The target is the molecular chaperone Tir from Burkholderiaceae, or possibly one domain of it: MNVSKGFKDAFDRLIGEFGASIGIPDLEFDEDGLCHIRIDDSYPITFRRDDERYRLSTIGLISDSLPASLDSDFVHDILVANIAPLREDGPAIGVEPTSGTVVLYRNVPLSNLDMHSFQQMLGNFIELQKSWVDRFLEQPFRAV

The starting binder is a nanobody of 112 residues: EVQLVESGGGLVQAGGSLRLSCVASGITDKYFLIAWYRQPPGNERDWVATIFGSFINLADSVKGRFTVSRDNAKNTLYLQMNSLEPEDTATYYCWDEQDEIWGQGTLVTVSS

Structure prediction before any mutation:
């Protein structure tokens, strides 16, 4: 649409207002519809706007790769952890098939998001992301 | 109802320190974002710092000199200001992003 900042849609308003509130006044989606941030300089999060489905995707890095050897109880816990989110559109953990990265992701209809609900969604998302990062770091030494 | 009350402002010599408080009442959400802004005399409000859960960010102009902390038991946010400069003179406000509510402000004057 317009390249100027004079026209903003609901995606742009949400991300722009959030960015301003955390001291990033030019926070915006790039031309691929992606917006990248880092929490505590250690937890990468990407927001993706989906105009066709009118939803916001939140994607958090957990690990650069899937460990070559995982404890079977840990694999079981990962699988169990994804059941409840399927019913509630909550955050789920998976492996991005092209890159092999382990990510936490969540899709939320933009119609369900204002600044209040966005803050609650993101706060919960960050808490889970940090928890999974810690659990993956605690896995036994691994060789790829 | 959400209310924010700032305190701790005053007159201080350059190089000195002050600790500002923002007492928040009426907030019931688990994850809420509070920011510190300041308005120098005759100027617009400038962002200073934000706390959101464990996430903290500070304006470049105050990094290394200011810190933010929270006491959840008292529903209080603190802005610790060290190595104060005359350019830090401003009315300091806390801001609740989700409720769009400002506090009344507390004046900080840094004399040279």

The site is largely helical. One stretch of the target runs from Glu17 to Ile22 and leads into Gly23, another runs from Met115 to Lys130, and Ile39 and Asp40 lie alongside. All structures and binding effects described here are computed predictions, with no laboratory measurement behind them. Residues are numbered sequentially along each chain, without an antibody numbering scheme. Each variant is built on the reference, the best design up to that point.

## Binder positions 50 and 97

Thr50Pro/Glu97Ser is predicted to bind far worse than the reference, with no reliable bound structure. In the reference, CDR2's Thr50 hydrogen bonds to the backbone of target Ser21 and packs against Ser21 and Ile22, while CDR3's Glu97 touches target Ser21 and Met115 near the like-charged Glu17. Proline cannot donate that bond, but neither swap can be blamed individually.

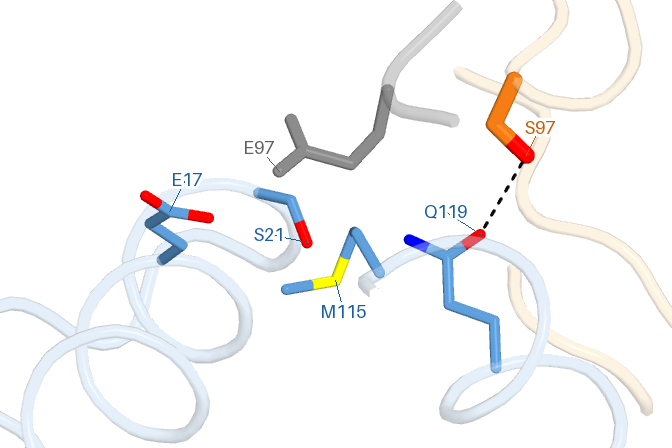
Glu97Ser beside target Glu17, Ser21, Met115 and Gln119, with the old side chain gray, the new one orange and target residues blue. In every panel, a dashed line is a polar contact in that particular model; a bond that most other predictions lack is treated as absent in the text.

## Binder positions 33 and 57

Leu33Tyr/Asn57Thr is a probable large impairment, and its placement is uncertain. Leu33 in CDR1 rests against target Ser21, and Asn57 in CDR2 bonds to the backbone of target Ile22. Tyrosine may be too bulky, or threonine too short.

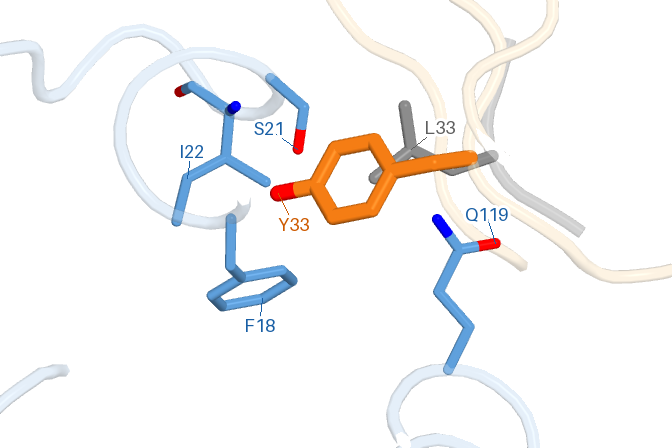
Leu33Tyr, laid onto the earlier design's pose, near target Phe18, Ser21, Ile22 and Gln119.

## Binder position 53

Gly53Ser leaves predicted binding essentially unchanged and is not kept. This CDR2 glycine has no stable contact, and serine only grazes target Ile126. Binder Glu97 and Gln98 pick up contacts with target Gln119 and Gln120 respectively, without evident benefit.

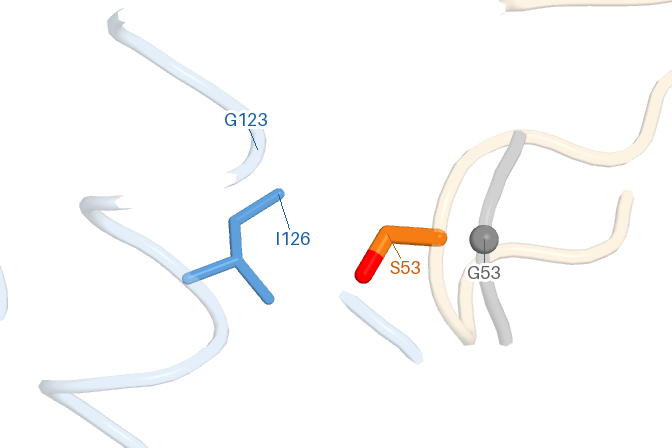
Gly53Ser near target Gly123 and Ile126.

## Binder positions 29 and 31

Asp29Ala/Tyr31Asp is expected to bind much more weakly and yields no dependable pose. Both residues are in CDR1: Asp29 hydrogen bonds to target His116, while Tyr31 lies across target Gln120, Gly123 and Asn124 and bonds to Glu127. The swaps remove a polar group and a broad ring, and could bring a negative charge close to Glu127.

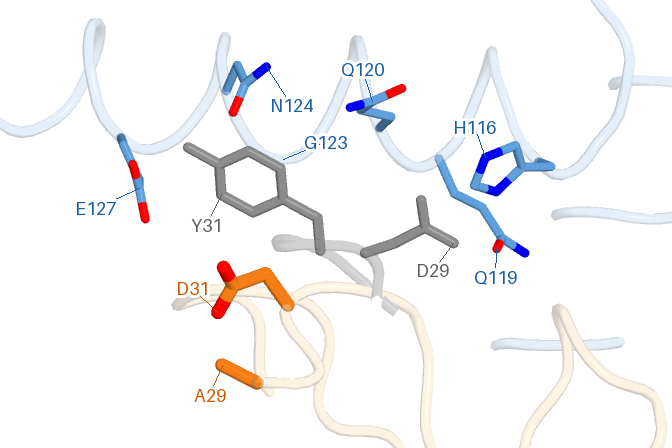
Asp29Ala/Tyr31Asp facing target His116, Gln120, Asn124 and Glu127.

## Binder position 52

Phe52Leu is probably neutral, and the reference stands. The CDR2 ring covers target Gln119, Leu122 and Gly123, whereas leucine reaches only Gln119. Compensation may come from binder Leu33, now touching Gln119, and from new backbone hydrogen bonds linking binder Ser54 to target Lys130 and binder Ile56 to target Asp40.

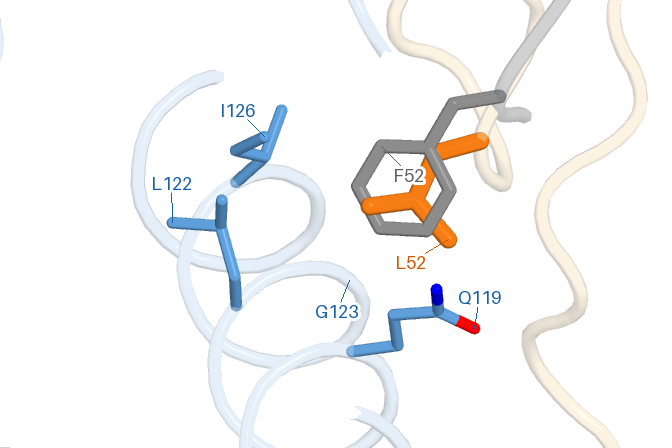
Phe52Leu against target Gln119, Leu122 and Gly123.

## Binder position 97

Glu97Asp enhances predicted binding and becomes the reference. Glutamate sits close to target Glu17, while the shorter aspartate hydrogen bonds to target Ser21 and Gln119. The charge is unchanged, so the gain plausibly comes from placing it better. Binder Leu33 also gains packing against target Gln119, and binder Gln98 a bond to target Gln120.

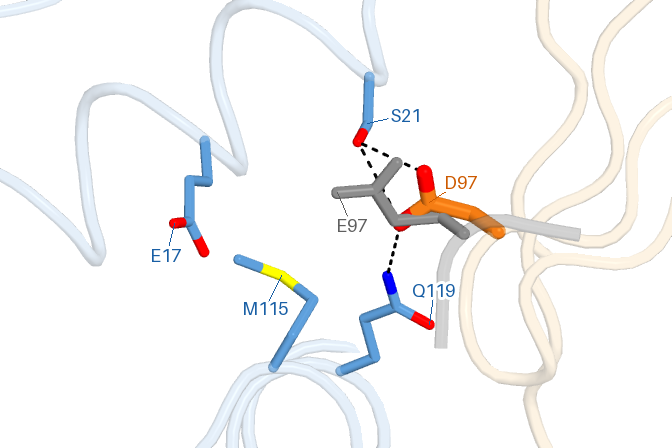
Glu97Asp among target Glu17, Ser21, Met115 and Gln119.

## Binder positions 33 and 52

Leu33Lys/Phe52Trp is predicted to bind far less well than the reference, and no credible complex emerges. The original side chains both pack against target Gln119. Lysine could bury a charge there and tryptophan could crowd the helix, but the two effects cannot be separated.

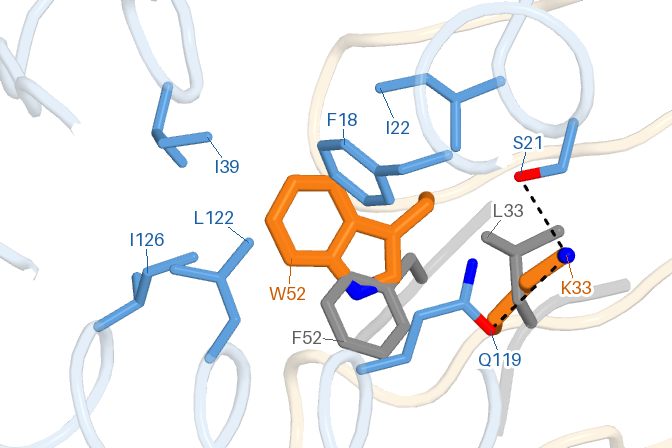
Leu33Lys/Phe52Trp near target Phe18, Ser21, Gln119 and Leu122.

## Binder position 98

Gln98Asp is a probable impairment. This CDR3 residue still packs against target His116, but trades its hydrogen bond to target Gln120 for one to His116. Binder Leu33 loses touch with target Gln119, and binder Asp97 loses its bond to target Ser21. Adjacent aspartates may repel each other and unsettle the loop.

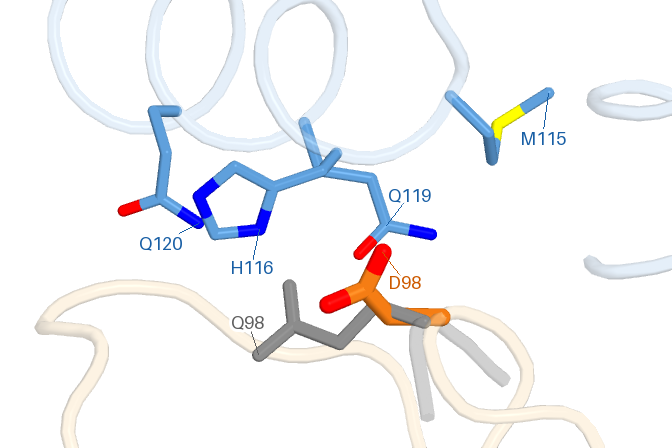
Gln98Asp beside target His116, Gln119 and Gln120.

## Binder positions 31 and 54

Tyr31Arg/Ser54Phe sharply reduces predicted binding and leaves the pose unresolved. Arginine might in principle pair with target Glu127, but it gives up the flat ring that lies on the helix. Phenylalanine in CDR2 removes the hydroxyl through which Ser54 can bond to target Lys130. Either change could be responsible.

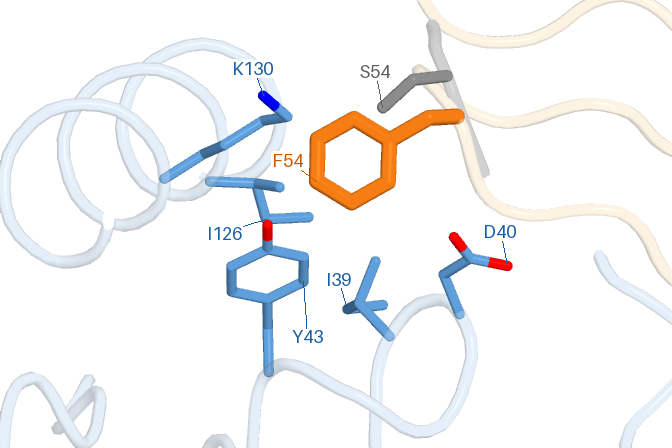
Ser54Phe near target Ile39, Asp40, Ile126 and Lys130.

## Binder position 55

Phe55Leu is predicted to be far weaker than the reference, with no trustworthy placement. Phe55 in CDR2 packs against target Ile22 and Ile39. Since leucine is also hydrophobic, this patch appears to need the ring's reach or shape as well.

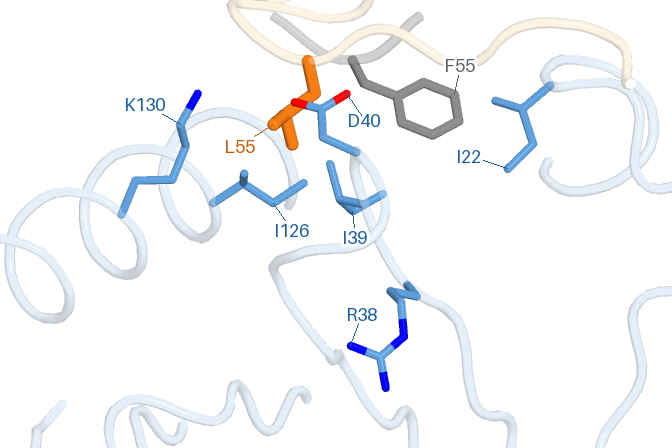
Phe55Leu near target Ile22, Ile39 and Ile126.

## Binder position 29

Asp29Asn is a probable severe loss, again without a settled pose. Asp29 bonds to target His116 and packs against His116 and Gln120. Asparagine is almost the same size, which suggests that the carboxylate matters, for its charge or as a hydrogen bond acceptor.

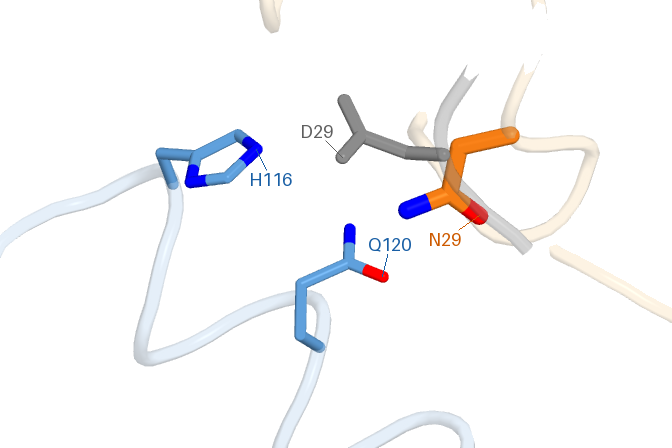
Asp29Asn, laid onto the earlier design's pose, beside target His116 and Gln120.

## Binder position 52 with Asp97 present

Phe52Leu makes no appreciable difference to predicted binding in this background either, and phenylalanine stays. Leucine keeps target Gln119 and Leu122 but misses Gly123. Backbone hydrogen bonds form between binder Leu33 and target Gln119 and between binder Ser54 and target Lys130, while binder Gln98 releases target Gln120. An aromatic ring seems dispensable here.

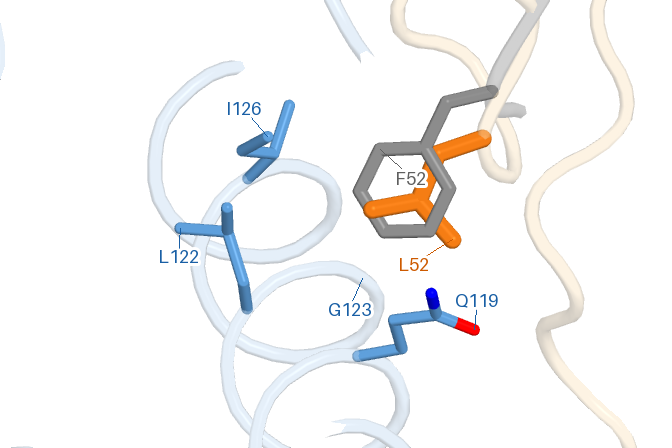
Phe52Leu beside target Gln119, Leu122, Gly123 and Ile126.

## Binder positions 54 and 55

Ser54Arg/Phe55Tyr is expected to bind much worse than the reference, and its bound arrangement is uncertain. Arginine would replace a hydrogen bond to target Lys130 with a nearby like charge, and tyrosine would bring a hydroxyl toward target Ile22 and Ile39. Both are plausible liabilities, and neither is tested alone.

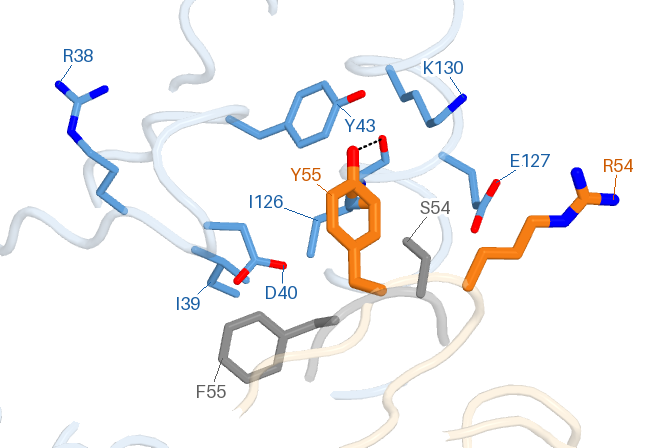
Ser54Arg/Phe55Tyr near target Ile39, Asp40, Ile126 and Lys130.

## Binder position 31

Tyr31Phe impairs predicted binding. Phenylalanine preserves the backbone bond to target Gln120 and the packing along Gln120, Gly123 and Asn124, but can only touch Glu127, to which tyrosine hydrogen bonds. The hydroxyl therefore seems to contribute, although the ring suffices to retain a pose.

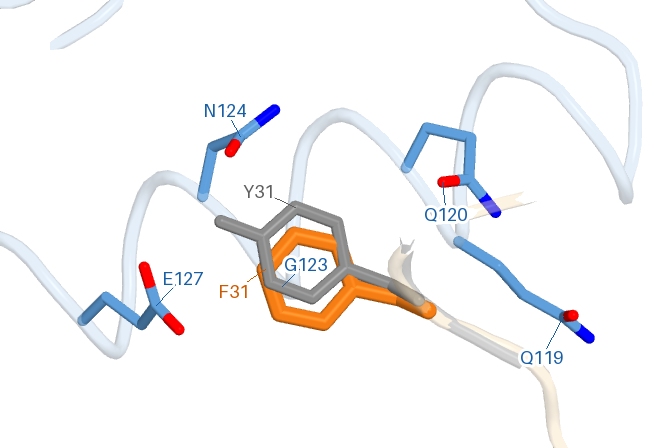
Tyr31Phe along target Gln120, Gly123, Asn124 and Glu127.

## Isoleucine at binder position 52

Phe52Ile greatly reduces predicted binding, and no convincing pose is found. Leucine, its isomer, is tolerated, so size alone is an unlikely cause. Isoleucine branches next to the backbone, which may fit poorly against target Gln119, Leu122 and Gly123 or distort CDR2.

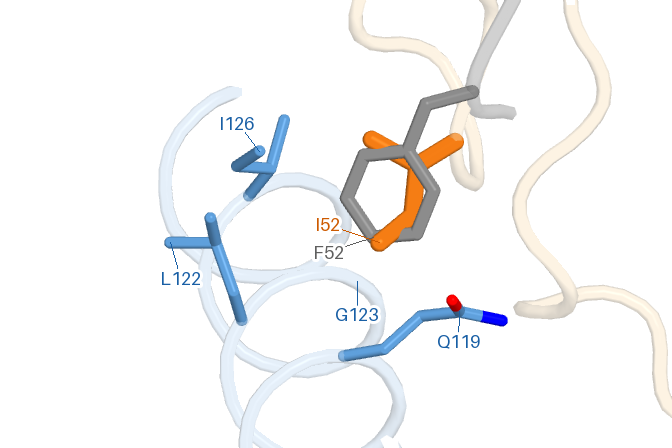
Phe52Ile facing target Gln119, Leu122 and Gly123.

## Binder positions 97 and 100

Asp97Pro/Glu100Lys is predicted to bind better than the reference and replaces it. Proline gives up aspartate's hydrogen bonds and simply packs against target Ser21. Glu100 in CDR3 has no stable contact, whereas lysine forms a salt bridge with target Glu17, and binder Gln98 gains a bond to target Gln119. A less acidic loop should suit Glu17, though the credit cannot be divided between the swaps.

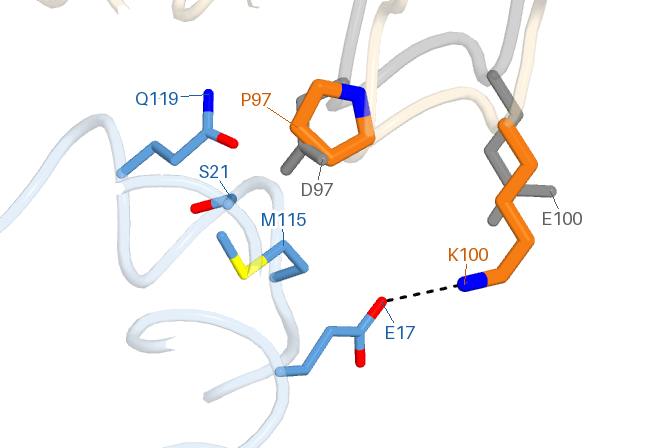
Asp97Pro/Glu100Lys near target Glu17, Ser21 and Gln119.

## Binder position 97 with Lys100 present

Pro97Asn is a probable improvement and is carried forward. Asparagine keeps the packing against target Ser21 and restores hydrogen bonds to Ser21 and Gln119, while binder Leu33 now reaches target Phe18. The amide apparently offers aspartate's polar contacts without its negative charge.

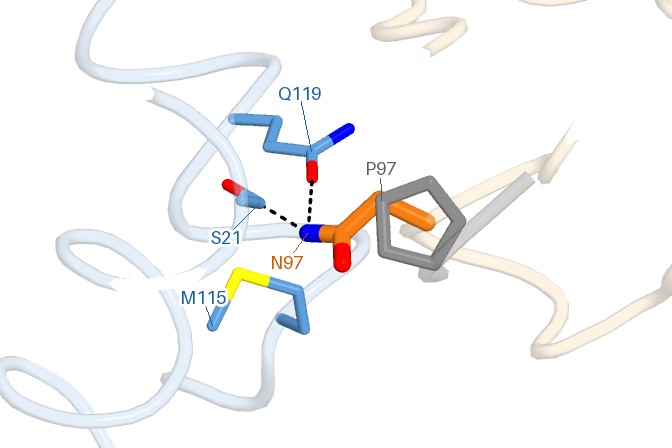
Pro97Asn between target Ser21, Met115 and Gln119.

## The final design

The best design overall differs from the start by Glu97Asn/Glu100Lys. It is predicted to bind far better, and its interface is modelled with confidence.

Its sequence is: EVQLVESGGGLVQAGGSLRLSCVASGITDKYFLIAWYRQPPGNERDWVATIFGSFINLADSVKGRFTVSRDNAKNTLYLQMNSLEPEDTATYYCWDNQDKIWGQGTLVTVSS

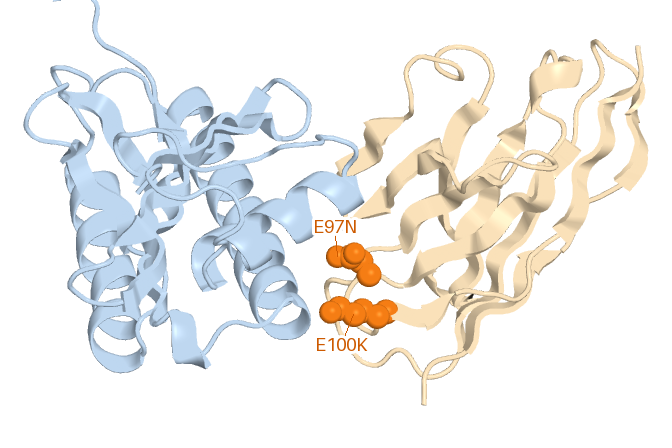
The final complex, with the target pale blue, the binder pale orange and the side chains that differ from the start as orange spheres.

## What the target favors

Along the target helix from His116 to Lys130, the predictions favor binder Asp29 at His116, Tyr31 with both ring and hydroxyl, and phenylalanine or leucine at position 52. Target Ile22 and Ile39 favor the ring of binder Phe55. In CDR3, the preferred arrangement is a short, neutral hydrogen bonding residue at 97, glutamine at 98 and lysine at 100 opposite target Glu17.

Binder Leu33, Thr50, Ser54 and Asn57 are prudent to keep, although they are changed only in paired swaps. The salt bridge from binder Lys30 to target Glu127 and the packing of framework Trp47 against target Ile22 and Gly23 are present in both the starting and final designs but go untested.

The predictions argue against glutamate at binder position 97, aspartate at 98, isoleucine at 52, leucine at 55, asparagine at 29 and phenylalanine at 31. Even conservative swaps in CDR1 and CDR2 can be costly, and the computed gains all come from fitting CDR3 to target Glu17, Ser21 and Gln119.